# Mutating a minibinder against an SDR family oxidoreductase

The target is an NAD(P)-dependent oxidoreductase of the short-chain dehydrogenase/reductase (SDR) family, from Actinomycetes.

Target sequence: MKIFIIGITGRVGSLLARSLQDRGDTVSGLVRRPDQQSALQDAGIVAAVGDLTALTPEGLAELTGDVDALVFTAGAGGGTAEQTTAIDFGGVVTAIAAADLRGIRRFGLVSAFPEAWRERHLGAGFEHYMDMKKHADQALTHSDLDWIILRPAVLLDEAGTGRIALGPAELHGDVPRQDVADTMAELLHEPQITRQILELNHGGTPVAEAVQAAVRR

Starting minibinder, 67 residues: MSKYEKLLPEDGSAEEQLEKVFQYLNDLDPEDMDKEREELLEAMKEQFPDKKEEVELQFEAYTSFFP

The two are predicted to dock like this:
């Protein structure tokens, strides 16, 4: 498959790019700076330079080219409320419109458990982030795309275990970013999984088996 | 004088500094991120000793929720 990653330089996005390449996929993505583009070219990835907050749907559609799927993993990463609105929500809206213009049907979104850490009172910035993730989820579910929303638990920078818990309702625990990336890669290649919200925790089931078990009957 | 002097001016609030710190970290390559994140966490705790728990919690959220 040909996959374009919005957020390809991020911690999940970079692992996803590698996971997809290891499967034999062609990977491209959006970067903000020419030096990022050059670094990815050295890794065998053709990247487009653009500012997601400044791109129109038409502009983004031009940059994606003729690919089979989009994946959105970008975010403001603890920046201002305005950046979170423009990227975590507005960026998804722009990407949906670009997919429609381009005729790209497959769309993966990395989201969050709605209840995650709300009891810890992390403040207005965190609450706004969670609100924007919910608005982005809604925008994607209201589209007619072959979308997948993956809600990982607490993200860890540990080695992947290759074993997960995946389904429409999982407990909120933790999961290595590597396992999130490998799960999204597997999901993109399973056409029977479409228009589903799936929650992801560490678990005991191999990724490929867990994704097959999530196929609705 | 730390290498973060321009990023952490003495007259900023913890909340303002956290936003700037996370914006700075977001522009780093993943390999550099882990080291600089740890250095900035310690620098922030030194600059805001009465807010160490809040700073630690915000850094934990940064590593845990942002892909």
């Amino acid at each position: 498959m040909k996959i374009f990653i919005i957020g390809i330089t991020g911690r999940v996005g970079s692992l996803l790019a590698r996971s997809l390449q290891d499967r034999g996929d062609t990977v491209s993505g959006l970067v903000r700076r020419p030096d990022q583009q050059s670094a990815l070219q050295d890794a065998g990835i053709v990247a487009a330079v653009g500012d997601l907050t400044a791109l129109t749907p038409e502009g983004l559609a031009e940059l994606t080219g003729d690919v089979d799927a989009l994946v959105f993993t970008a975010g403001a990463g603890g920046g201002t409320a305005e950046q979170t609105t423009a990227i975590d929500f507005g960026g998804v809206v722009t990407a949906i419109a670009a997919a429609d213009l381009r005729g790209i049907r497959r769309f993966g979104l990395v989201s969050a458990f709605p209840e995650a850490w709300r009891e810890r009172h992390l403040g207005a910035g965190f609450e706004h982030y969670m609100d924007m993730k919910k608005h982005a989820d809604q925008a994607l579910t209201h589209s007619d795309l072959d979308w997948i929303i993956l809600r990982p638990a607490v993200l860890l920078d540990e080695a992947g275990t290759g074993r997960i818990a995946l389904g429409p309702a999982e407990l909120h625990g933790d999961v290595p970013r590597q396992d999130v990336a490998d799960t999204m890669a597997e999901l993109l290649h399973e056409p029977q999984i479409t228009r589903q919200i799936l929650e992801l925790n560490h678990g005991g089931t191999p990724v490929a088996e867990a994704v097959q078990a999530a196929v609705r009957r | 004088m730390s290498k973060y002097e321009k990023l952490l001016p003495e007259d900023g609030s913890a909340e303002e500094q956290l936003e700037k710190v996370f914006q700075y970290l977001n522009d780093l390559d993943p390999e550099d991120m882990d080291k600089e994140r740890e250095e900035l966490l310690e620098a922030m705790k030194e600059q805001f000793p009465d807010k160490k728990e809040e700073v630690e919690l915000q850094f934990e959220a940064y590593t845990s929720f942002f892909p």

The site on the target includes a glycine-rich loop from Thr73 to Thr80, a hydrophobic patch around Trp117, Leu122 and Phe126, a strand carrying Leu155, and several arginines. All structures and binding outcomes here are computed, and none comes from an experiment. Each mutant is compared with the template, the best design so far.

## Gln23→Ser

Binder Gln23, in helix 1, hydrogen-bonds to target Gln83. What does serine do to target engagement?

Probably little, so the template stays. Ser23 only grazes target Gly79 and Gln83, which suggests the hydrogen bond is dispensable.

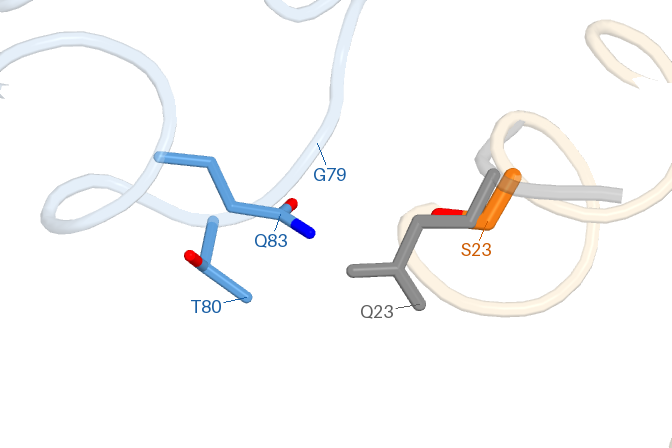
Gln23→Ser beside target Gly79, Thr80 and Gln83, with the old side chain gray, the new one orange and target residues blue. Throughout, dashed lines are the polar contacts of just the one model drawn; some don't hold up in repeat predictions, and the text doesn't count them.

## Glu19→Trp/Phe65→His/Phe66→Leu

Binder Glu19 rests on target Thr80. Phe65, ending helix 3, lies against target Ala116, Trp117 and Phe126, and Phe66, in the tail, against target Gly77, Gly78 and Tyr129. Does this mutant bind worse than the template?

Yes, it is predicted to be far worse, and no reliable pose emerges. Lost aromatic packing is plausible, but no mutation can be blamed individually.

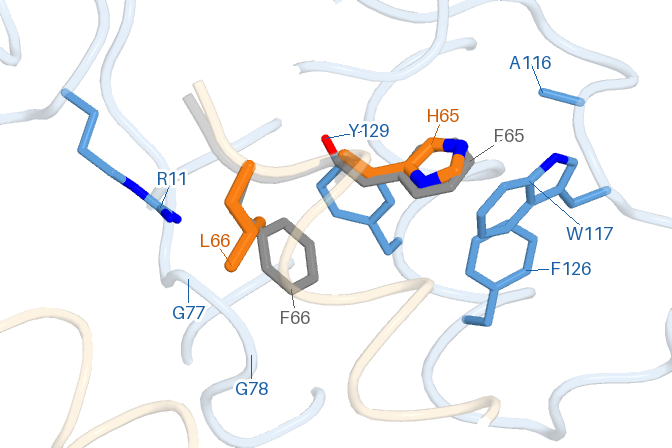
Phe65→His/Phe66→Leu near target Gly77, Trp117, Phe126 and Tyr129.

## Phe22→Val/Asp34→Gln/Glu60→Asp

Binder Phe22 touches target Gly78, Asp34 sits near the target's like-charged Asp157, and Glu60 meets target Trp117 and Arg120. What is the consequence for binding?

Predicted binding is greatly reduced. The binder cannot be placed with confidence, though shortening two contacting side chains may outweigh any relief of repulsion.

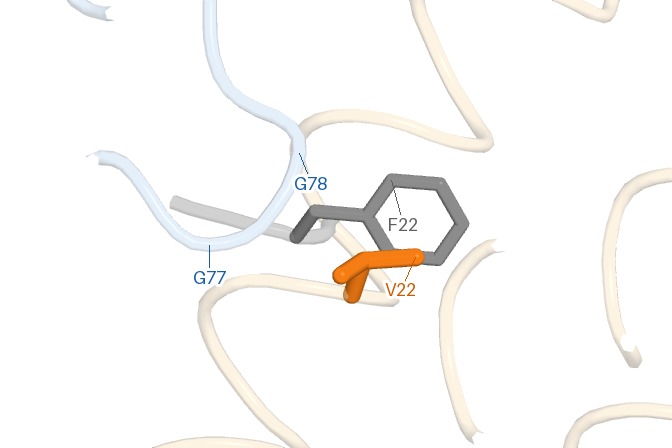
Phe22→Val beside target Gly77 and Gly78.

## Asn26→Arg

Binder Asn26, in helix 1, hydrogen-bonds to the target backbone at Ala76 and Gly77. With arginine here, how would affinity compare?

Modelled affinity is lower. Arg26 keeps the Ala76 bond, loses the Gly77 bond and approaches target Arg32, so charge repulsion is a likely cost.

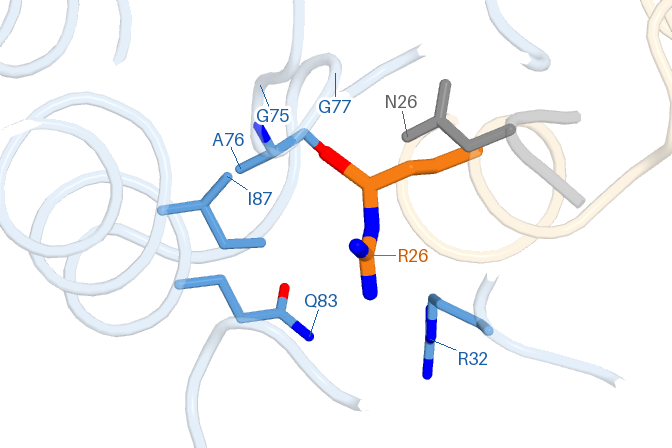
Asn26→Arg near target Arg32, Ala76 and Gly77.

## Asp27→Tyr/Gln58→Ile/Phe66→Lys

Binder Asp27 forms a salt bridge with target Arg32, Gln58 bonds to the backbone of target Leu122, and Phe66 covers the glycine-rich loop. How do these mutations affect binding?

The computed effect is neutral, and the starting design remains the template. Tyr27 and Ile58 trade polar bonds for packing on the same partners, while Lys66 hydrogen-bonds to the target backbone at Gly75 and Ala76. Gains and losses may cancel.

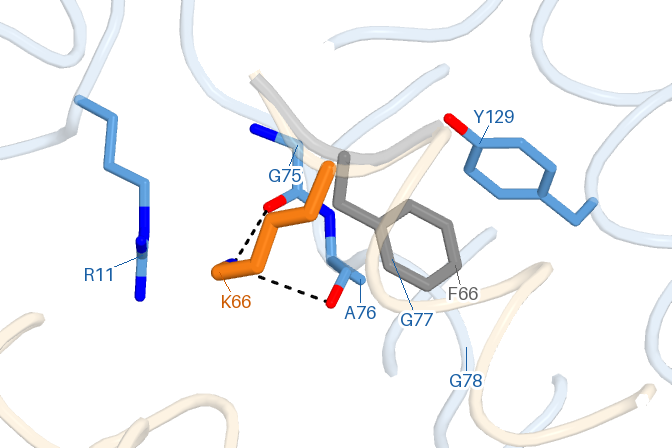
Phe66→Lys beside target Gly75, Ala76 and Gly77.

## Ala61→Gln/Tyr62→Phe/Ser64→Lys

In binder helix 3, Ala61 touches target Leu122, Tyr62 touches target Gly77, and Ser64 meets target Trp117 and the Leu155 backbone. Does this mutant sacrifice binding strength?

No, predicted strength improves, and it becomes the template. Gln61 brushes the hydrophobic patch, Phe62 adds packing and a backbone hydrogen bond with target Arg11, and Lys64 reaches target Val154 while keeping serine's contacts. Broader packing may explain the gain, which belongs to the mutations jointly.

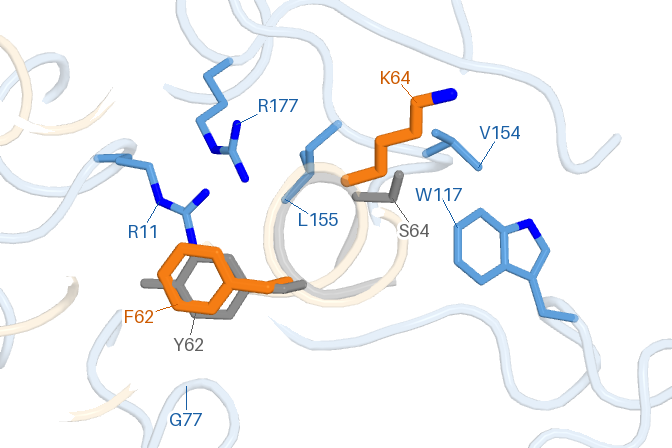
Tyr62→Phe/Ser64→Lys near target Arg11, Gly77, Trp117 and Val154.

## Asn26→Gln/Lys64→His/Phe65→Tyr

Binder Asn26 bonds to the backbone of target Gly77, Lys64 lies on target Trp117 and Val154, and Phe65 nestles in the hydrophobic patch. What happens to engagement?

It probably weakens. Gln26 and His64 preserve their predecessors' contacts, but Tyr65 loses target Trp117, and binder Pro30 and Thr63 lose target Arg11. The added hydroxyl may suit the patch poorly, though it is not tested alone.

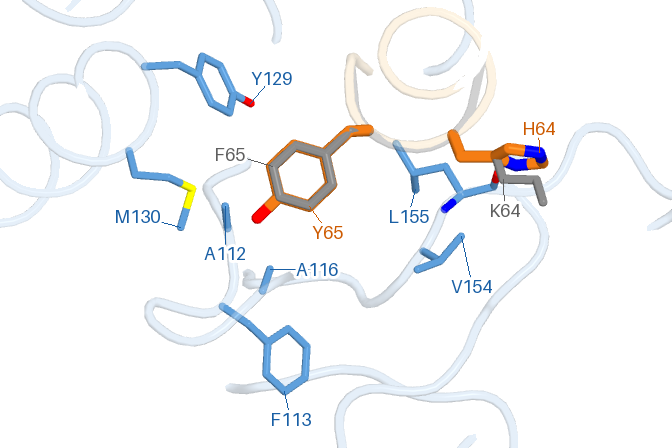
Lys64→His/Phe65→Tyr near target Ala116, Tyr129, Met130 and Val154.

## Gln23→Ala/Glu60→Arg/Phe65→Leu

Binder Gln23 grazes target Gln83, Glu60 pairs with target Arg120, and Phe65 sits among the target's aromatic rings. Is this mutant a poorer binder than the template?

Yes, far poorer by prediction, with no dependable pose. Arg60 could repel target Arg120, and leucine could underfill the patch, but these effects cannot be separated.

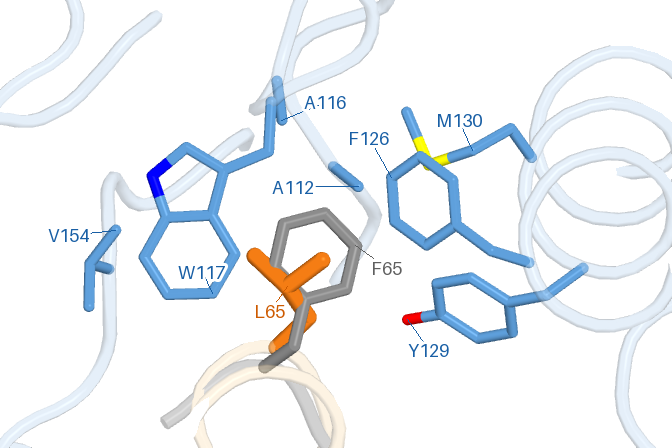
Phe65→Leu among target Trp117, Phe126, Tyr129 and Met130.

## Glu60→Ile

Binder Glu60, in helix 3, leans on target Trp117 and forms a salt bridge with Arg120. What does isoleucine mean for binding?

Computed binding falls sharply. Ile60 still touches Trp117 but cannot form the bridge, and contacts elsewhere with target Gly77 and Arg11 disappear. Lost charge may matter, as may a β-branched side chain that suits a helix less well.

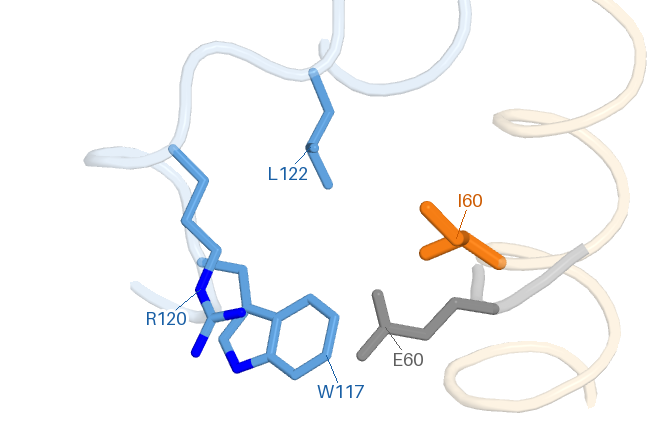
Glu60→Ile beside target Trp117, Arg120 and Leu122.

## Gln23→Trp/Leu57→Asp/Glu60→Lys

Binder Gln23 lies near target Gln83, Leu57 rests on target Leu122, and Glu60 faces target Arg120. How would this mutant's affinity compare?

It is expected to be much lower, and no trustworthy pose is found. Charge reversal beside Arg120, an acid against Leu122 and bulk at position 23 could each contribute.

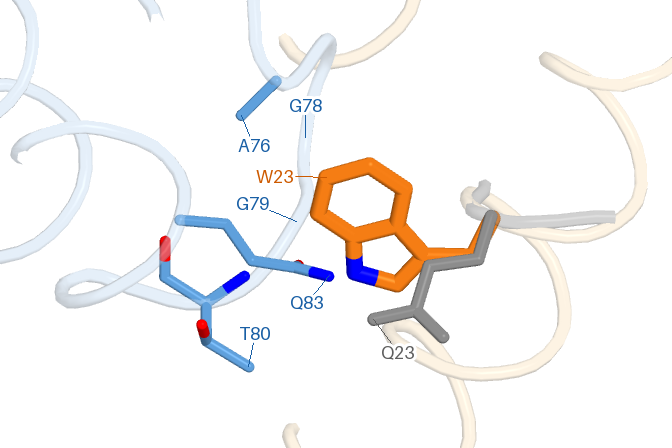
Gln23→Trp, laid onto the template's pose, near target Gly79, Thr80 and Gln83.

## Asp34→Arg/Phe62→Asp/Phe65→Trp

Binder Asp34, in helix 2, is near target Asp157, Phe62 contacts target Arg11 and Gly77, and Phe65 occupies the hydrophobic patch. What is the effect on binding?

The prediction is strongly unfavourable, and the binder's placement is uncertain. Removing one ring and enlarging another may disrupt packing at the end of helix 3.

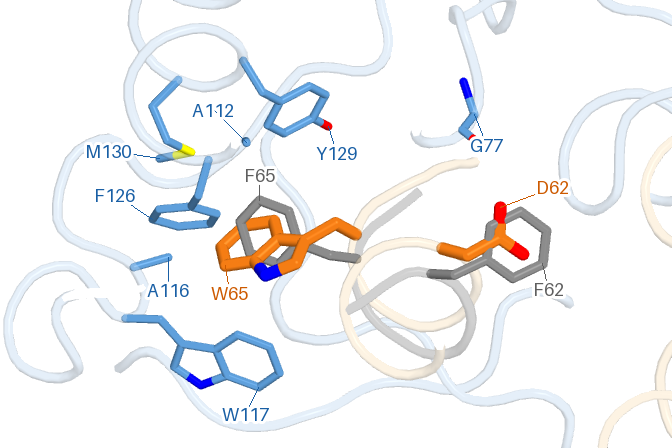
Phe62→Asp/Phe65→Trp near target Gly77, Trp117, Phe126 and Tyr129.

## Phe66→Lys

Binder Phe66 lies against target Gly77, Gly78 and Tyr129, and its backbone bonds to target Arg11 and Arg177. Does lysine alone sacrifice binding strength?

No, modelled strength improves, and this mutant becomes the template. Lys66 keeps the Arg177 bond and hydrogen-bonds to the backbone of target Gly75, while helix 1 gains packing on target Ala76, Gly79 and Gln83. An amine may suit the loop's carbonyls better than a ring does. The bridge from binder Glu60 to target Arg120 disappears, so that bridge alone may not explain glutamate's value.

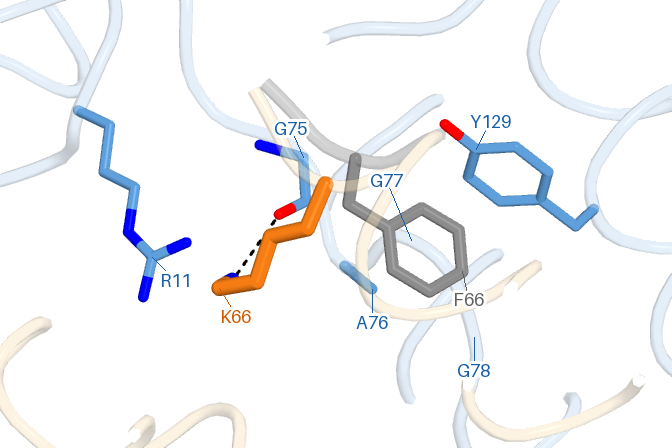
Phe66→Lys near target Gly75, Gly77, Gly78 and Tyr129.

## Met33→Glu/Gln61→Ala/Pro67→Ile

Binder Met33 skims target Arg11, Gln61 spans the hydrophobic patch and the backbone of target Gly77, and terminal Pro67 touches target Val12, Thr73 and Gly75. How does engagement respond?

It is probably about unchanged, so the template stays. Glu33 forms a salt bridge with Arg11, and Ile67 adds packing and backbone bonds to target Arg11 and Val12. Ala61 loses target Gly77 and Phe126, perhaps offsetting those gains.

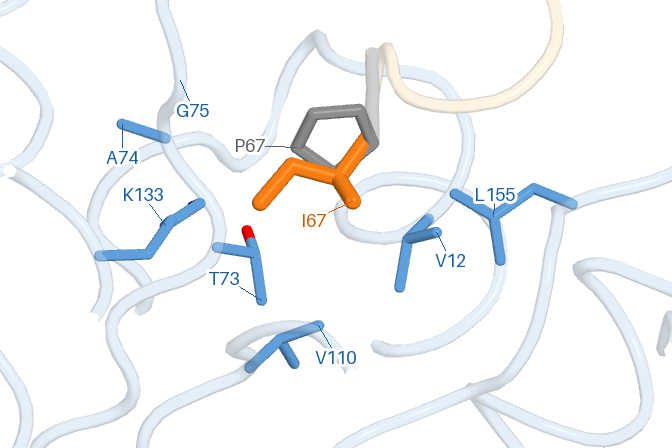
Pro67→Ile among target Val12, Thr73, Val110 and Leu155.

## Gln23→Ser/Lys45→Ile/Gln61→Ala

Binder Gln23 rests on target Thr80 and Gln83, Lys45 in helix 2 has no lasting target contact, and Gln61 links patch and loop. Does this mutant bind worse?

No, it is predicted to be roughly equivalent, and the template is kept. Ser23 hydrogen-bonds to Thr80 and Gln83, while Ala61 retains target Trp117 and Leu122. Glutamine seems optional at both positions.

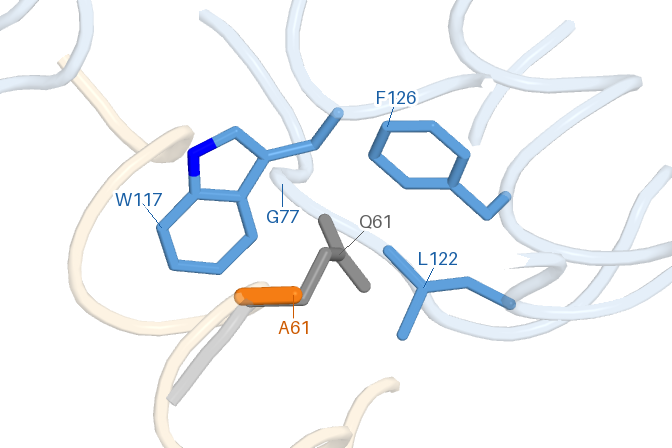
Gln61→Ala beside target Gly77, Trp117, Leu122 and Phe126.

## Glu19→Phe/Phe22→Lys/Phe65→Val

Binder Glu19 contacts target Gly79 and Thr80, Phe22 brushes the same loop, and Phe65 fills the hydrophobic patch. What follows for binding?

Predicted binding is greatly reduced, without a credible pose. Valine may be too small for the patch, although the helix 1 mutations could also contribute.

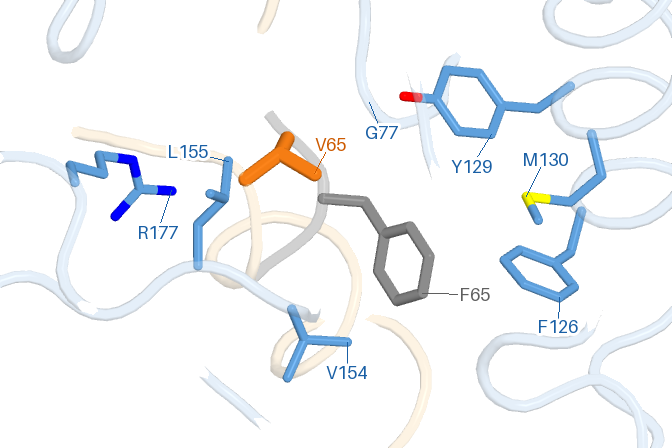
Phe65→Val, laid onto the template's pose, near target Phe126, Tyr129 and Met130.

## What this target wants from a binder

The best design carries Ala61→Gln/Tyr62→Phe/Ser64→Lys/Phe66→Lys. It is predicted to bind far better than the starting design, through a confidently modelled interface.

Final sequence: MSKYEKLLPEDGSAEEQLEKVFQYLNDLDPEDMDKEREELLEAMKEQFPDKKEEVELQFEQFTKFKP

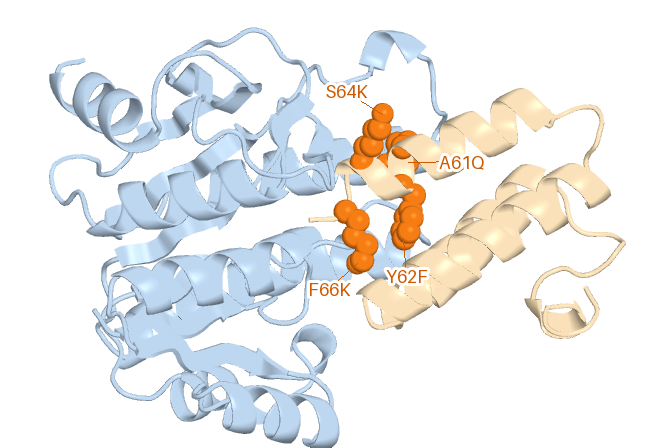
The final complex, with the target pale blue, the binder pale orange and side chains that differ from the start as orange spheres.

Binder helix 3 and its tail carry much of the interface. The predictions favour glutamate at 60, beside target Trp117 and Arg120, and lysine at 66, donating a hydrogen bond to the glycine-rich loop. Single mutations support both. They also favour phenylalanine at 65 in the hydrophobic patch: every mutant replacing it fares worse, though each has other mutations too. Gln61, Phe62 and Lys64 are favoured as a group, with alanine apparently tolerated at 61.

In helix 1, the predictions favour a compact, neutral asparagine at 26 to bond with the target's loop backbone, while position 23 accepts serine. They argue against arginine at 26 and isoleucine at 60 and, less directly, against positive charge at 60, an acid at 57 or 62, or replacing Phe22. Extra contacts alone do not guarantee stronger predicted binding.